# Nanobody design against an FeS cluster biogenesis domain-containing protein

The target is an FeS cluster biogenesis domain-containing protein from Eubacteriales.

Target sequence: MLKVDIAPEAARYIQSKGGEIIIFRGTLSGCCGGTLPSPDMELGHPRRPLDNYSVENRTGITLYIDNELSAYNGRAEVTLGKNLWWSSLSFKYYED

Starting nanobody, numbered sequentially: QVQLQESGGGLVQAGGSLRLSCAASGSTSDTDAMGWYRQAPGKEREFVAAIEWDGELYYADSVKGRFTISRDNAKNTVYLQMNSLKPEDTAVYYCAVVLGVLNPRFYWGQGTQVTVSS

All structures and effects on binding are computed predictions, not measurements.

## p.Gly35Tyr + p.Tyr58Asp + p.Leu102Val

Problem: How does the starting nanobody, our first reference, respond to a mutation in each CDR?

Solution: Predicted affinity decreases sharply, and the variant finds no reliable binding position. In the reference, Gly35 grazes target Trp85, Tyr58 rests against Leu84 and Trp85, and Leu102 meets Met41, Glu42 and Leu89. Crowding at 35 or lost hydrophobic surface at 58 and 102 could be responsible.

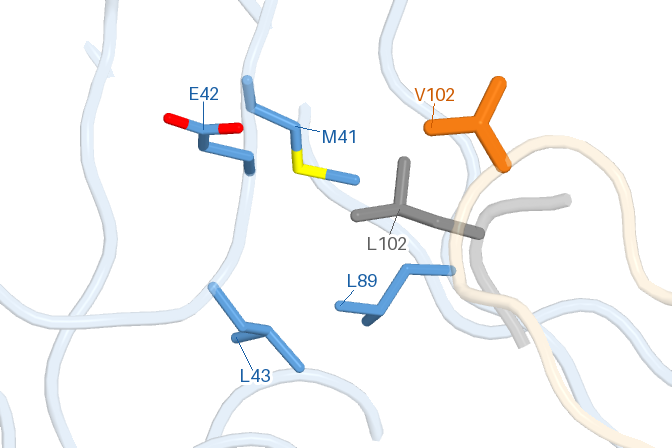
Close-up of p.Leu102Val with target Met41, Glu42, Leu43 and Leu89, showing the old side chain gray, the new orange and the target blue. These views use one predicted model apiece and draw its polar contacts as dashes; the discussion ignores those that don't recur across predictions.

## p.Asp30His + p.Tyr58Lys

Problem: What do histidine in CDR1 and lysine in CDR2 do?

Solution: They are predicted to be harmful. Position 30 still only brushes target Lys17. Lys58 keeps contact with Trp85 and hydrogen-bonds to the Leu84 backbone, but approaches target Lys82, suggesting charge repulsion. Binder Val101 also leaves Ser87.

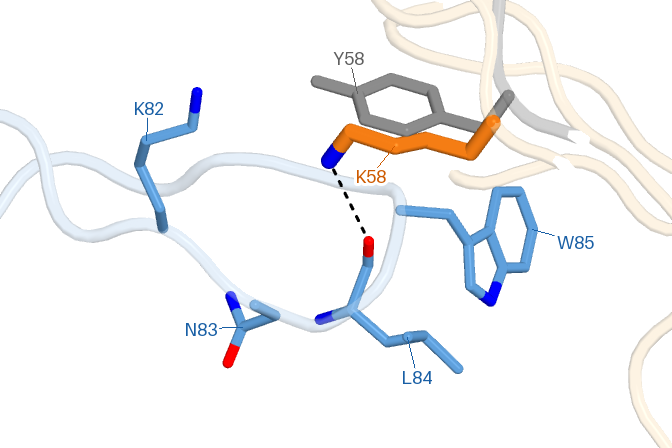
Close-up of p.Tyr58Lys with target Lys82, Leu84 and Trp85.

## p.Ala33Leu + p.Leu102Ile

Problem: What follows from these aliphatic swaps in CDR1 and CDR3?

Solution: The result is a large predicted loss, with no dependable pose. Ala33 lies against target Trp85 and Trp86, where leucine may not fit. Isoleucine's branch near the backbone could also disturb the contact with Met41, Glu42 and Leu89.

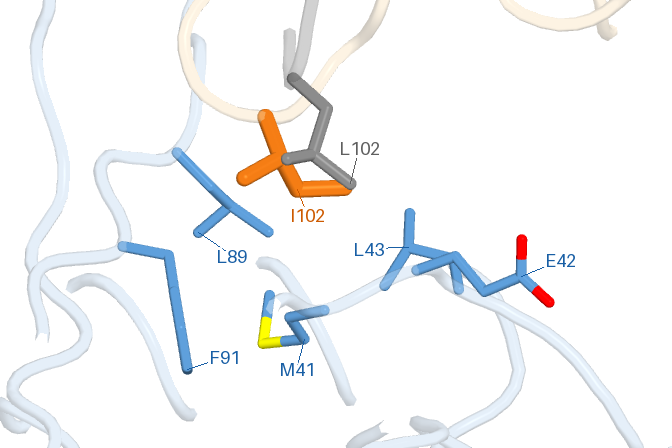
Close-up of p.Leu102Ile with target Met41, Glu42 and Leu89.

## p.Trp53Leu + p.Phe106Ile

Problem: Can aliphatic side chains replace rings in CDR2 and CDR3?

Solution: The pair is predicted to be very damaging, leaving the pose uncertain. Binder Trp53 spans target Arg12, Tyr13, Ser16 and Leu80, while Phe106 leans on Trp86. Smaller side chains probably cover these surfaces less well.

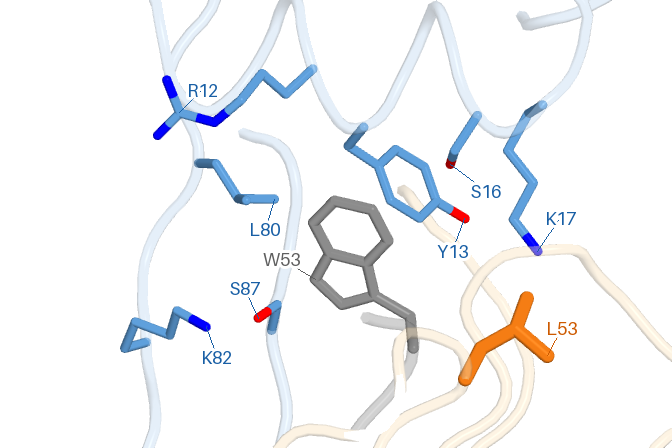
Close-up of p.Trp53Leu, laid onto the reference pose, with target Arg12, Tyr13, Ser16 and Leu80.

## p.Ala33Val + p.Tyr58Trp

Problem: What happens when positions 33 and 58 both grow?

Solution: Predicted affinity falls steeply, and no clear pose emerges. Both original residues touch target Trp85, so the added bulk may crowd its ring.

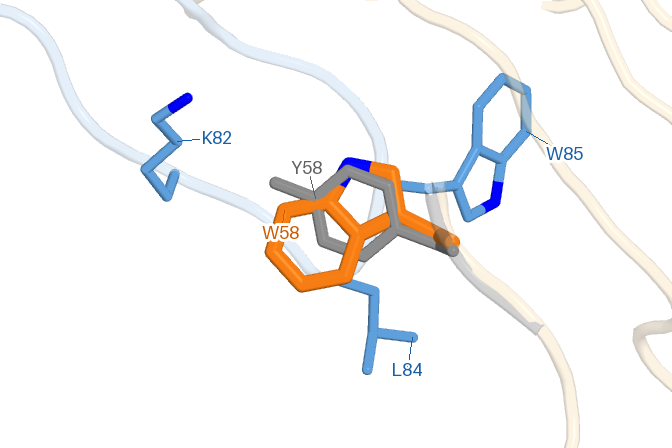
Close-up of p.Tyr58Trp, laid onto the reference pose, with target Lys82, Leu84 and Trp85.

## p.Asp32Phe + p.Gly35Ala + p.Pro104Leu

Problem: How does greater hydrophobicity in CDR1 and CDR3 fare?

Solution: It brings a large predicted loss and an unresolved pose. Phenylalanine cannot reproduce Asp32's salt bridge to target Lys17 or its hydrogen bond to Tyr13. Replacing Pro104 may loosen the loop against Trp86, and Ala35 adds a methyl near Trp85. Their effects cannot be separated.

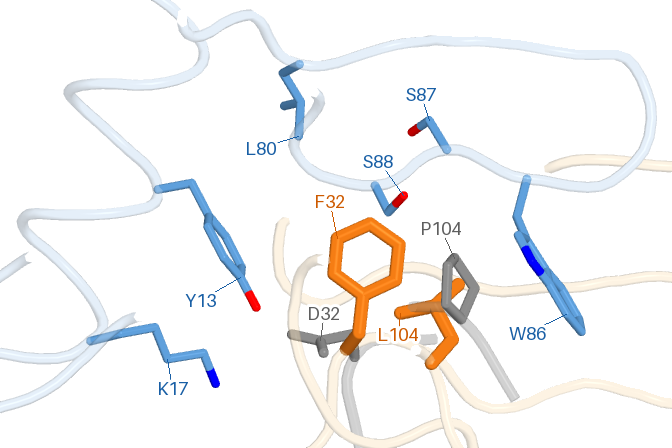
Close-up of p.Asp32Phe + p.Pro104Leu with target Tyr13, Lys17 and Trp86.

## p.Ala50Pro + p.Asp54Ser + p.Gly100Asn

Problem: What comes of adding a proline, removing a charge and replacing a glycine?

Solution: These mutations are predicted to be highly harmful, with no trustworthy pose. Ala50 touches target Trp85, Asp54 only skims Lys82, and Gly100 has no consistent partner. Backbone strain at 50 or 100 is a plausible cause.

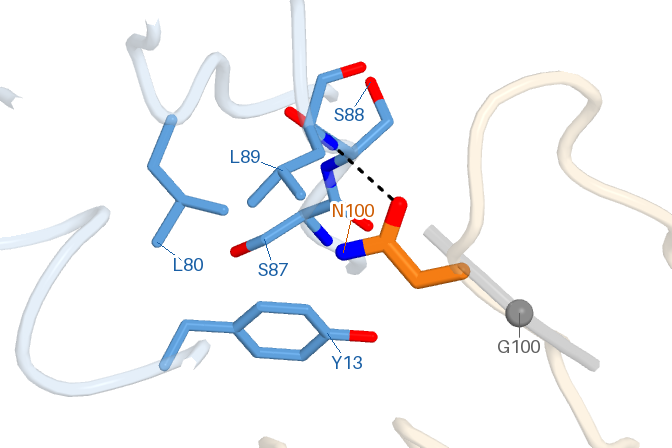
Close-up of p.Gly100Asn with target Tyr13, Ser87, Ser88 and Leu89.

## p.Asp32Tyr + p.Ala33Leu

Problem: How do larger neighbors in CDR1 behave?

Solution: Predicted affinity decreases greatly, and the placement is unreliable. Tyr32 removes the charge that pairs with target Lys17, while Leu33 may again crowd Trp85 and Trp86.

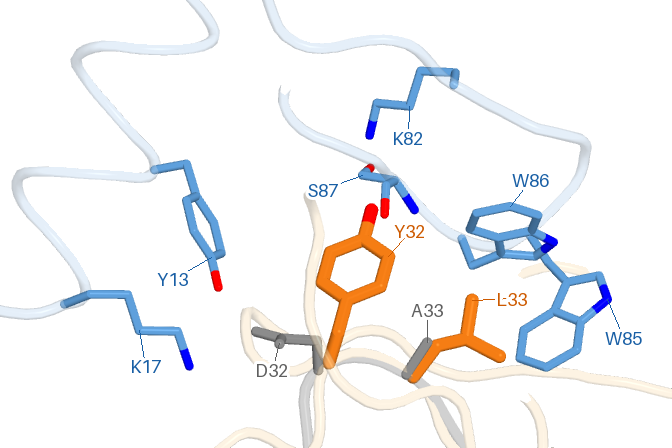
Close-up of p.Asp32Tyr + p.Ala33Leu, laid onto the reference pose, with target Tyr13, Lys17, Trp85 and Trp86.

## p.Asp30Glu + p.Gly35Ser + p.Val101Pro

Problem: What do a longer acid, a serine and a CDR3 proline change?

Solution: They are predicted to be tolerated, with no clear gain, so the reference stays. Glu30 remains marginal at target Lys17. Ser35 and binder Phe106 now contact Trp85, while Ala96 leaves it. Pro101 trades Ser87 and Ser88 for Leu43, but keeps Tyr13 and Leu89, including the backbone hydrogen bond to Leu89. That bond may matter more than the exact side chain.

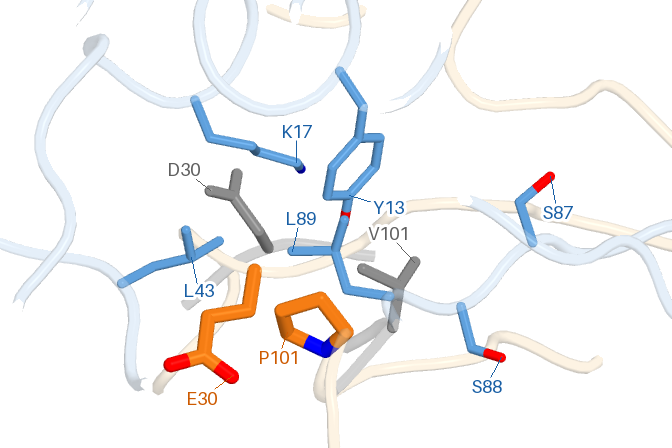
Close-up of p.Val101Pro + p.Asp30Glu with target Tyr13, Lys17, Leu43 and Leu89.

## p.Asp32Thr + p.Tyr58Trp

Problem: How does threonine at 32 combine with tryptophan at 58?

Solution: The combination is predicted to be damaging. Thr32 still touches target Tyr13 but loses the hydrogen bond to it and the Lys17 salt bridge. A new bond from binder Thr31's backbone to Lys17 apparently cannot compensate. Ala96 also leaves Trp85, and Val101 leaves Ser87. Trp58 retains Leu84 and Trp85, which casts suspicion on Val33 in the earlier pairing.

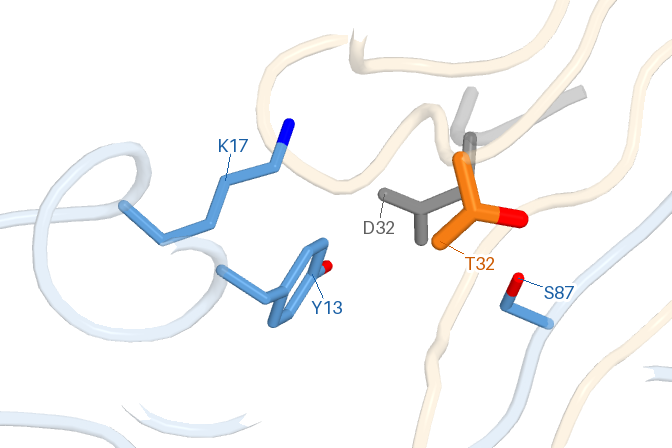
Close-up of p.Asp32Thr with target Tyr13 and Lys17.

## p.Trp53Tyr + p.Tyr58Val + p.Phe106Trp

Problem: What happens when aromatics in CDR2 and CDR3 are resized?

Solution: A large predicted loss follows, without a settled pose. Tyr53 offers less surface to the target helix around Tyr13, Val58 offers less to Leu84 and Trp85, and Trp106 may crowd Trp86. Any of these could contribute.

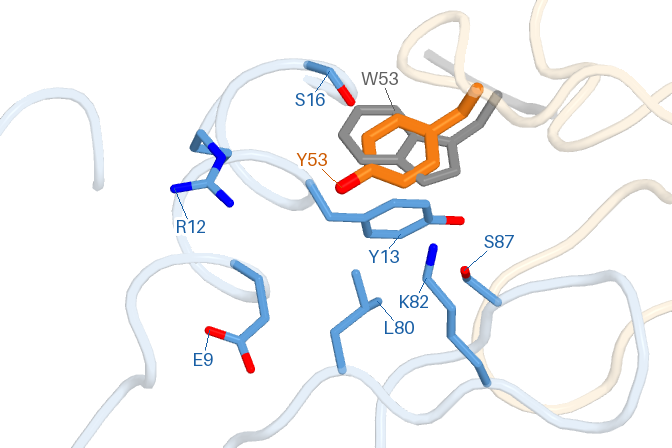
Close-up of p.Trp53Tyr with target Arg12, Tyr13, Ser16 and Leu80.

## p.Tyr58Arg + p.Leu102Phe + p.Phe106Tyr

Problem: How does a CDR2 arginine fare alongside new CDR3 aromatics?

Solution: The variant is predicted to be severely damaging, and its pose is indeterminate. Arg58, like lysine, could repel target Lys82. Tyr106 adds a hydroxyl near Trp86, and Phe102 enlarges the residue facing Met41, Glu42 and Leu89. None is tested alone.

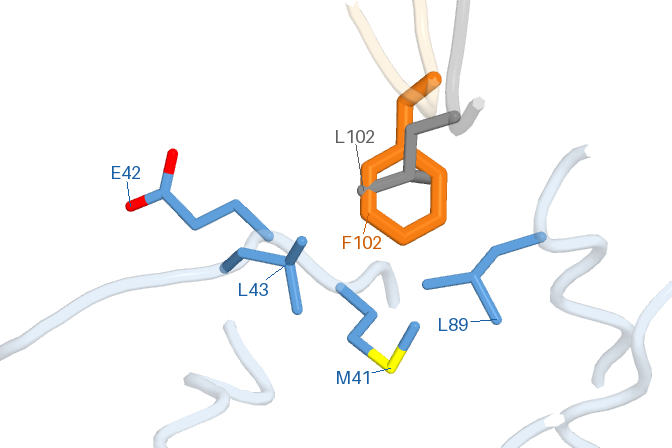
Close-up of p.Leu102Phe with target Met41, Glu42 and Leu89.

## p.Thr31Gly + p.Met34Val + p.Leu102Phe

Problem: What does phenylalanine at 102 do alongside smaller CDR1 residues?

Solution: Predicted affinity increases, and this variant becomes the reference. Phe102 keeps target Met41, Glu42 and Leu89, while Gly31 and Val34 only graze Lys17 and Trp85, respectively. In CDR3, Val101 gains Leu43, Pro104 gains Ser88 and Phe106 gains Trp85. This closer fit may outweigh Asp32 leaving Tyr13 and binder Glu52 losing its Lys82 salt bridge. Phe102's companions therefore probably explain the preceding loss.

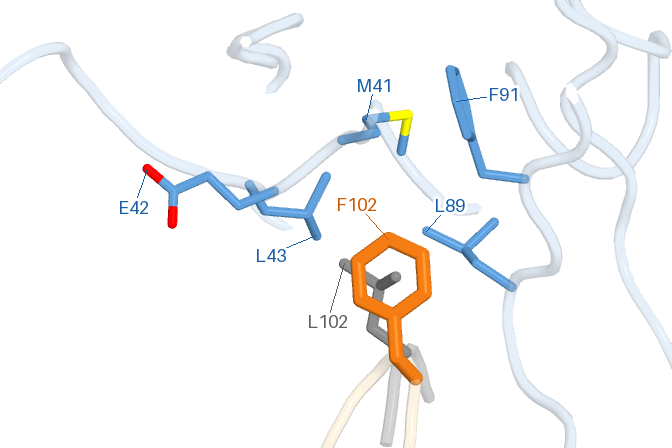
Close-up of p.Leu102Phe with target Met41, Glu42, Leu43 and Leu89.

## p.Asp32Glu + p.Ala33Pro

Problem: How do a longer acid and a proline affect CDR1?

Solution: They are predicted to be advantageous and are carried into the reference. Glu32 keeps the salt bridge to target Lys17, and Pro33 keeps Trp85 and Trp86. The unchanged contacts do not explain the gain, though proline may stiffen the loop and fit its compact ring against the tryptophans.

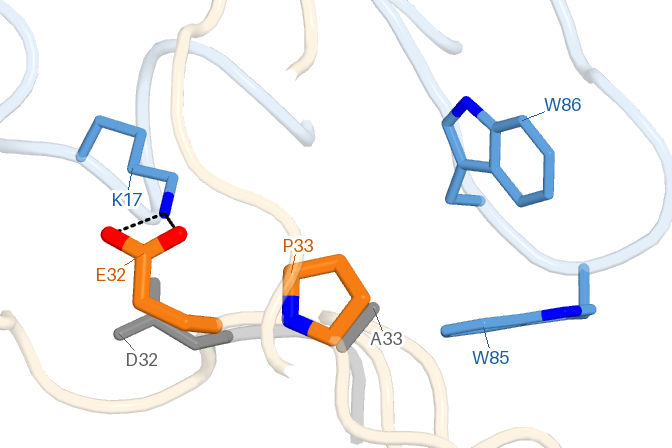
Close-up of p.Ala33Pro + p.Asp32Glu with target Lys17, Trp85 and Trp86.

## p.Ser29Leu + p.Val98Leu + p.Val101Ala

Problem: What follows from two leucines and an alanine across CDR1 and CDR3?

Solution: There is a predicted gain, and all three mutations join the reference. Leu98 may fill the space beside target Trp85 and Trp86 better than valine. Ala101 preserves Tyr13, Leu43 and the backbone bond to Leu89. Position 29 loses its faint contact with Lys17, while Gly31's backbone now hydrogen-bonds to that lysine. Binder Glu56 gives up its Lys82 salt bridge.

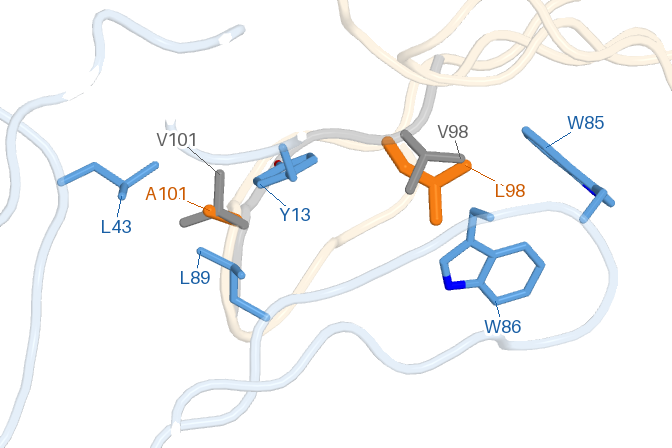
Close-up of p.Val101Ala + p.Val98Leu with target Tyr13, Leu43, Trp85, Trp86 and Leu89.

## p.Gly35Gln + p.Ala50Leu + p.Leu98Phe

Problem: How does a larger residue in each CDR fare?

Solution: Predicted affinity drops sharply, with no credible pose. All three positions border target Trp85, and Leu98 also meets Trp86. Enlarging them together probably overfills the space that receives Trp85.

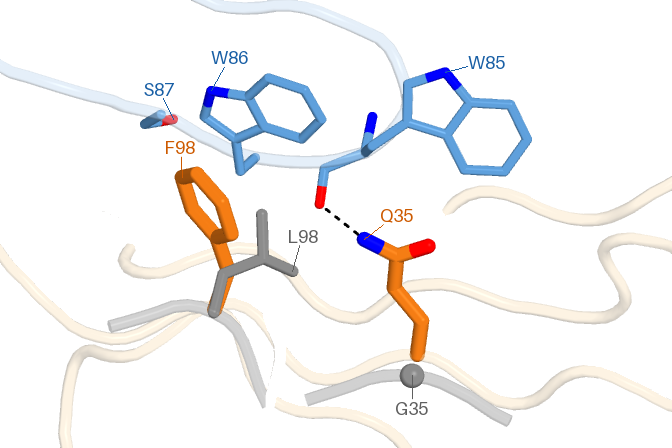
Close-up of p.Leu98Phe + p.Gly35Gln with target Trp85 and Trp86.

## p.Pro33Lys + p.Tyr58Gln

Problem: What do long polar side chains do at 33 and 58?

Solution: They are predicted to be very harmful. Lys33 hydrogen-bonds to the backbone of target Asn83 and Leu84 and keeps Trp86, but leaves Trp85. Gln58 touches Leu84, losing tyrosine's Trp85 contact and its hydrogen bond to Lys82. Binder Tyr37 loses its hydrogen bond to Trp85, Ala50 leaves that ring, and Glu52 leaves Trp86. The new bonds seem a poor exchange for enclosing Trp85.

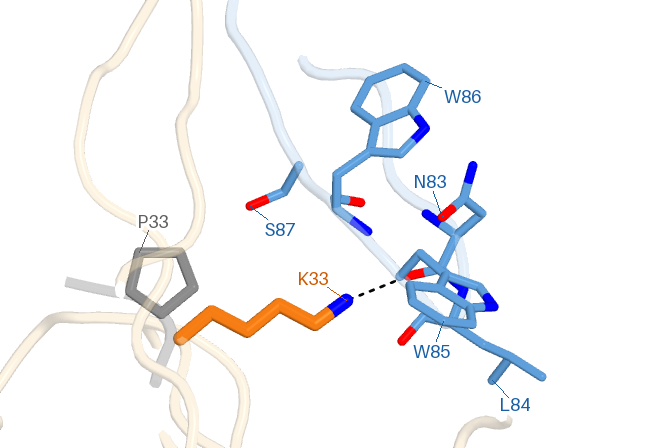
Close-up of p.Pro33Lys with target Asn83, Leu84, Trp85 and Trp86.

## p.Glu52Lys + p.Glu56Asp + p.Leu98Pro

Problem: What comes of a charge reversal, a shorter acid and a CDR3 proline?

Solution: The outcome is a large predicted loss. In this reference, Glu52 again forms a salt bridge with target Lys82, touches Trp86 and hydrogen-bonds to Ser87's side chain and backbone. Lys52 exchanges all this for contact with Trp85, a likely cause of the loss. Asp56 drifts from Lys82, while Pro98 retains both tryptophans. Binder Phe47 and Tyr58 gain Leu84, but Tyr58 leaves Trp85 and Ala101 leaves Tyr13.

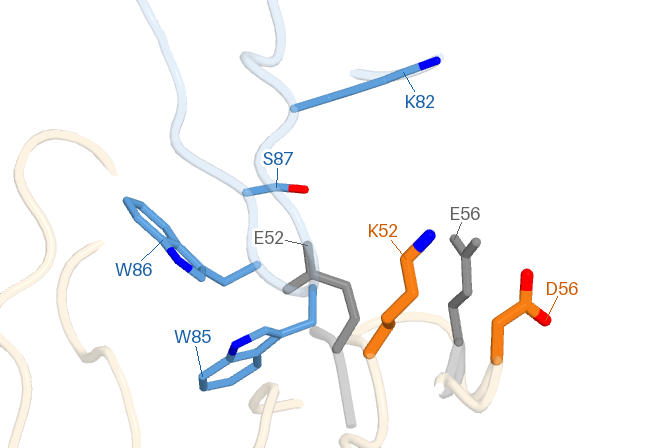
Close-up of p.Glu52Lys + p.Glu56Asp with target Lys82, Trp85, Trp86 and Ser87.

## The resulting design

The best design carries p.Ser29Leu + p.Thr31Gly + p.Asp32Glu + p.Ala33Pro + p.Met34Val + p.Val98Leu + p.Val101Ala + p.Leu102Phe. Its predicted affinity is far above the starting nanobody's, and its interface is modelled with confidence.

Final sequence: QVQLQESGGGLVQAGGSLRLSCAASGSTLDGEPVGWYRQAPGKEREFVAAIEWDGELYYADSVKGRFTISRDNAKNTVYLQMNSLKPEDTAVYYCAVLLGAFNPRFYWGQGTQVTVSS

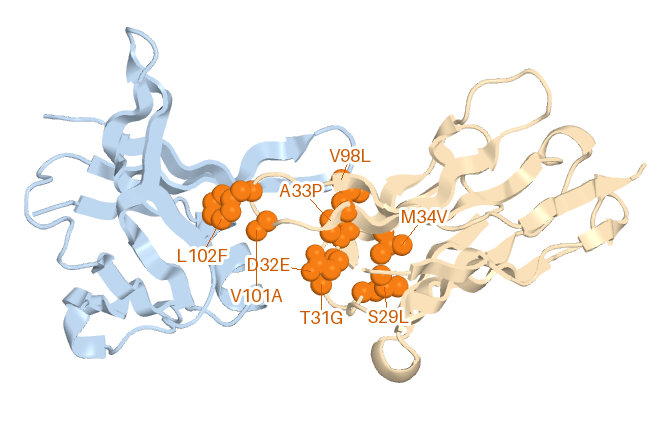
The final complex, with the target pale blue, the binder pale orange and side chains that differ from the start as orange spheres.

## What this target wants from a binder

The predictions favor a snug, largely hydrophobic enclosure for target Trp85 and Trp86. Binder Pro33, Phe47, Ala50, Tyr58, Leu98, Pro104 and Phe106 supply it, and framework Tyr37 hydrogen-bonds to Trp85. Compact residues suit this space: alanine or proline at 33, glycine or serine at 35, and alanine at 50.

They also favor acids facing the target's lysines, with aspartate or glutamate at 32 for Lys17 and glutamate at 52 for Lys82 and nearby Ser87. Broad rings suit the flanking surfaces: Trp53 against Arg12, Tyr13, Ser16 and Leu80, and Phe102 against Met41, Glu42 and Leu89. Position 101 accepts alanine, valine or proline, each keeping the backbone bond to Leu89.

The predictions argue against bulk at 33, 35 and 50, positive charge at 52 or 58, losing the acid at 32, and replacing Trp53, Tyr58 or Phe106. Because every variant combines mutations, these preferences for individual positions remain inferences.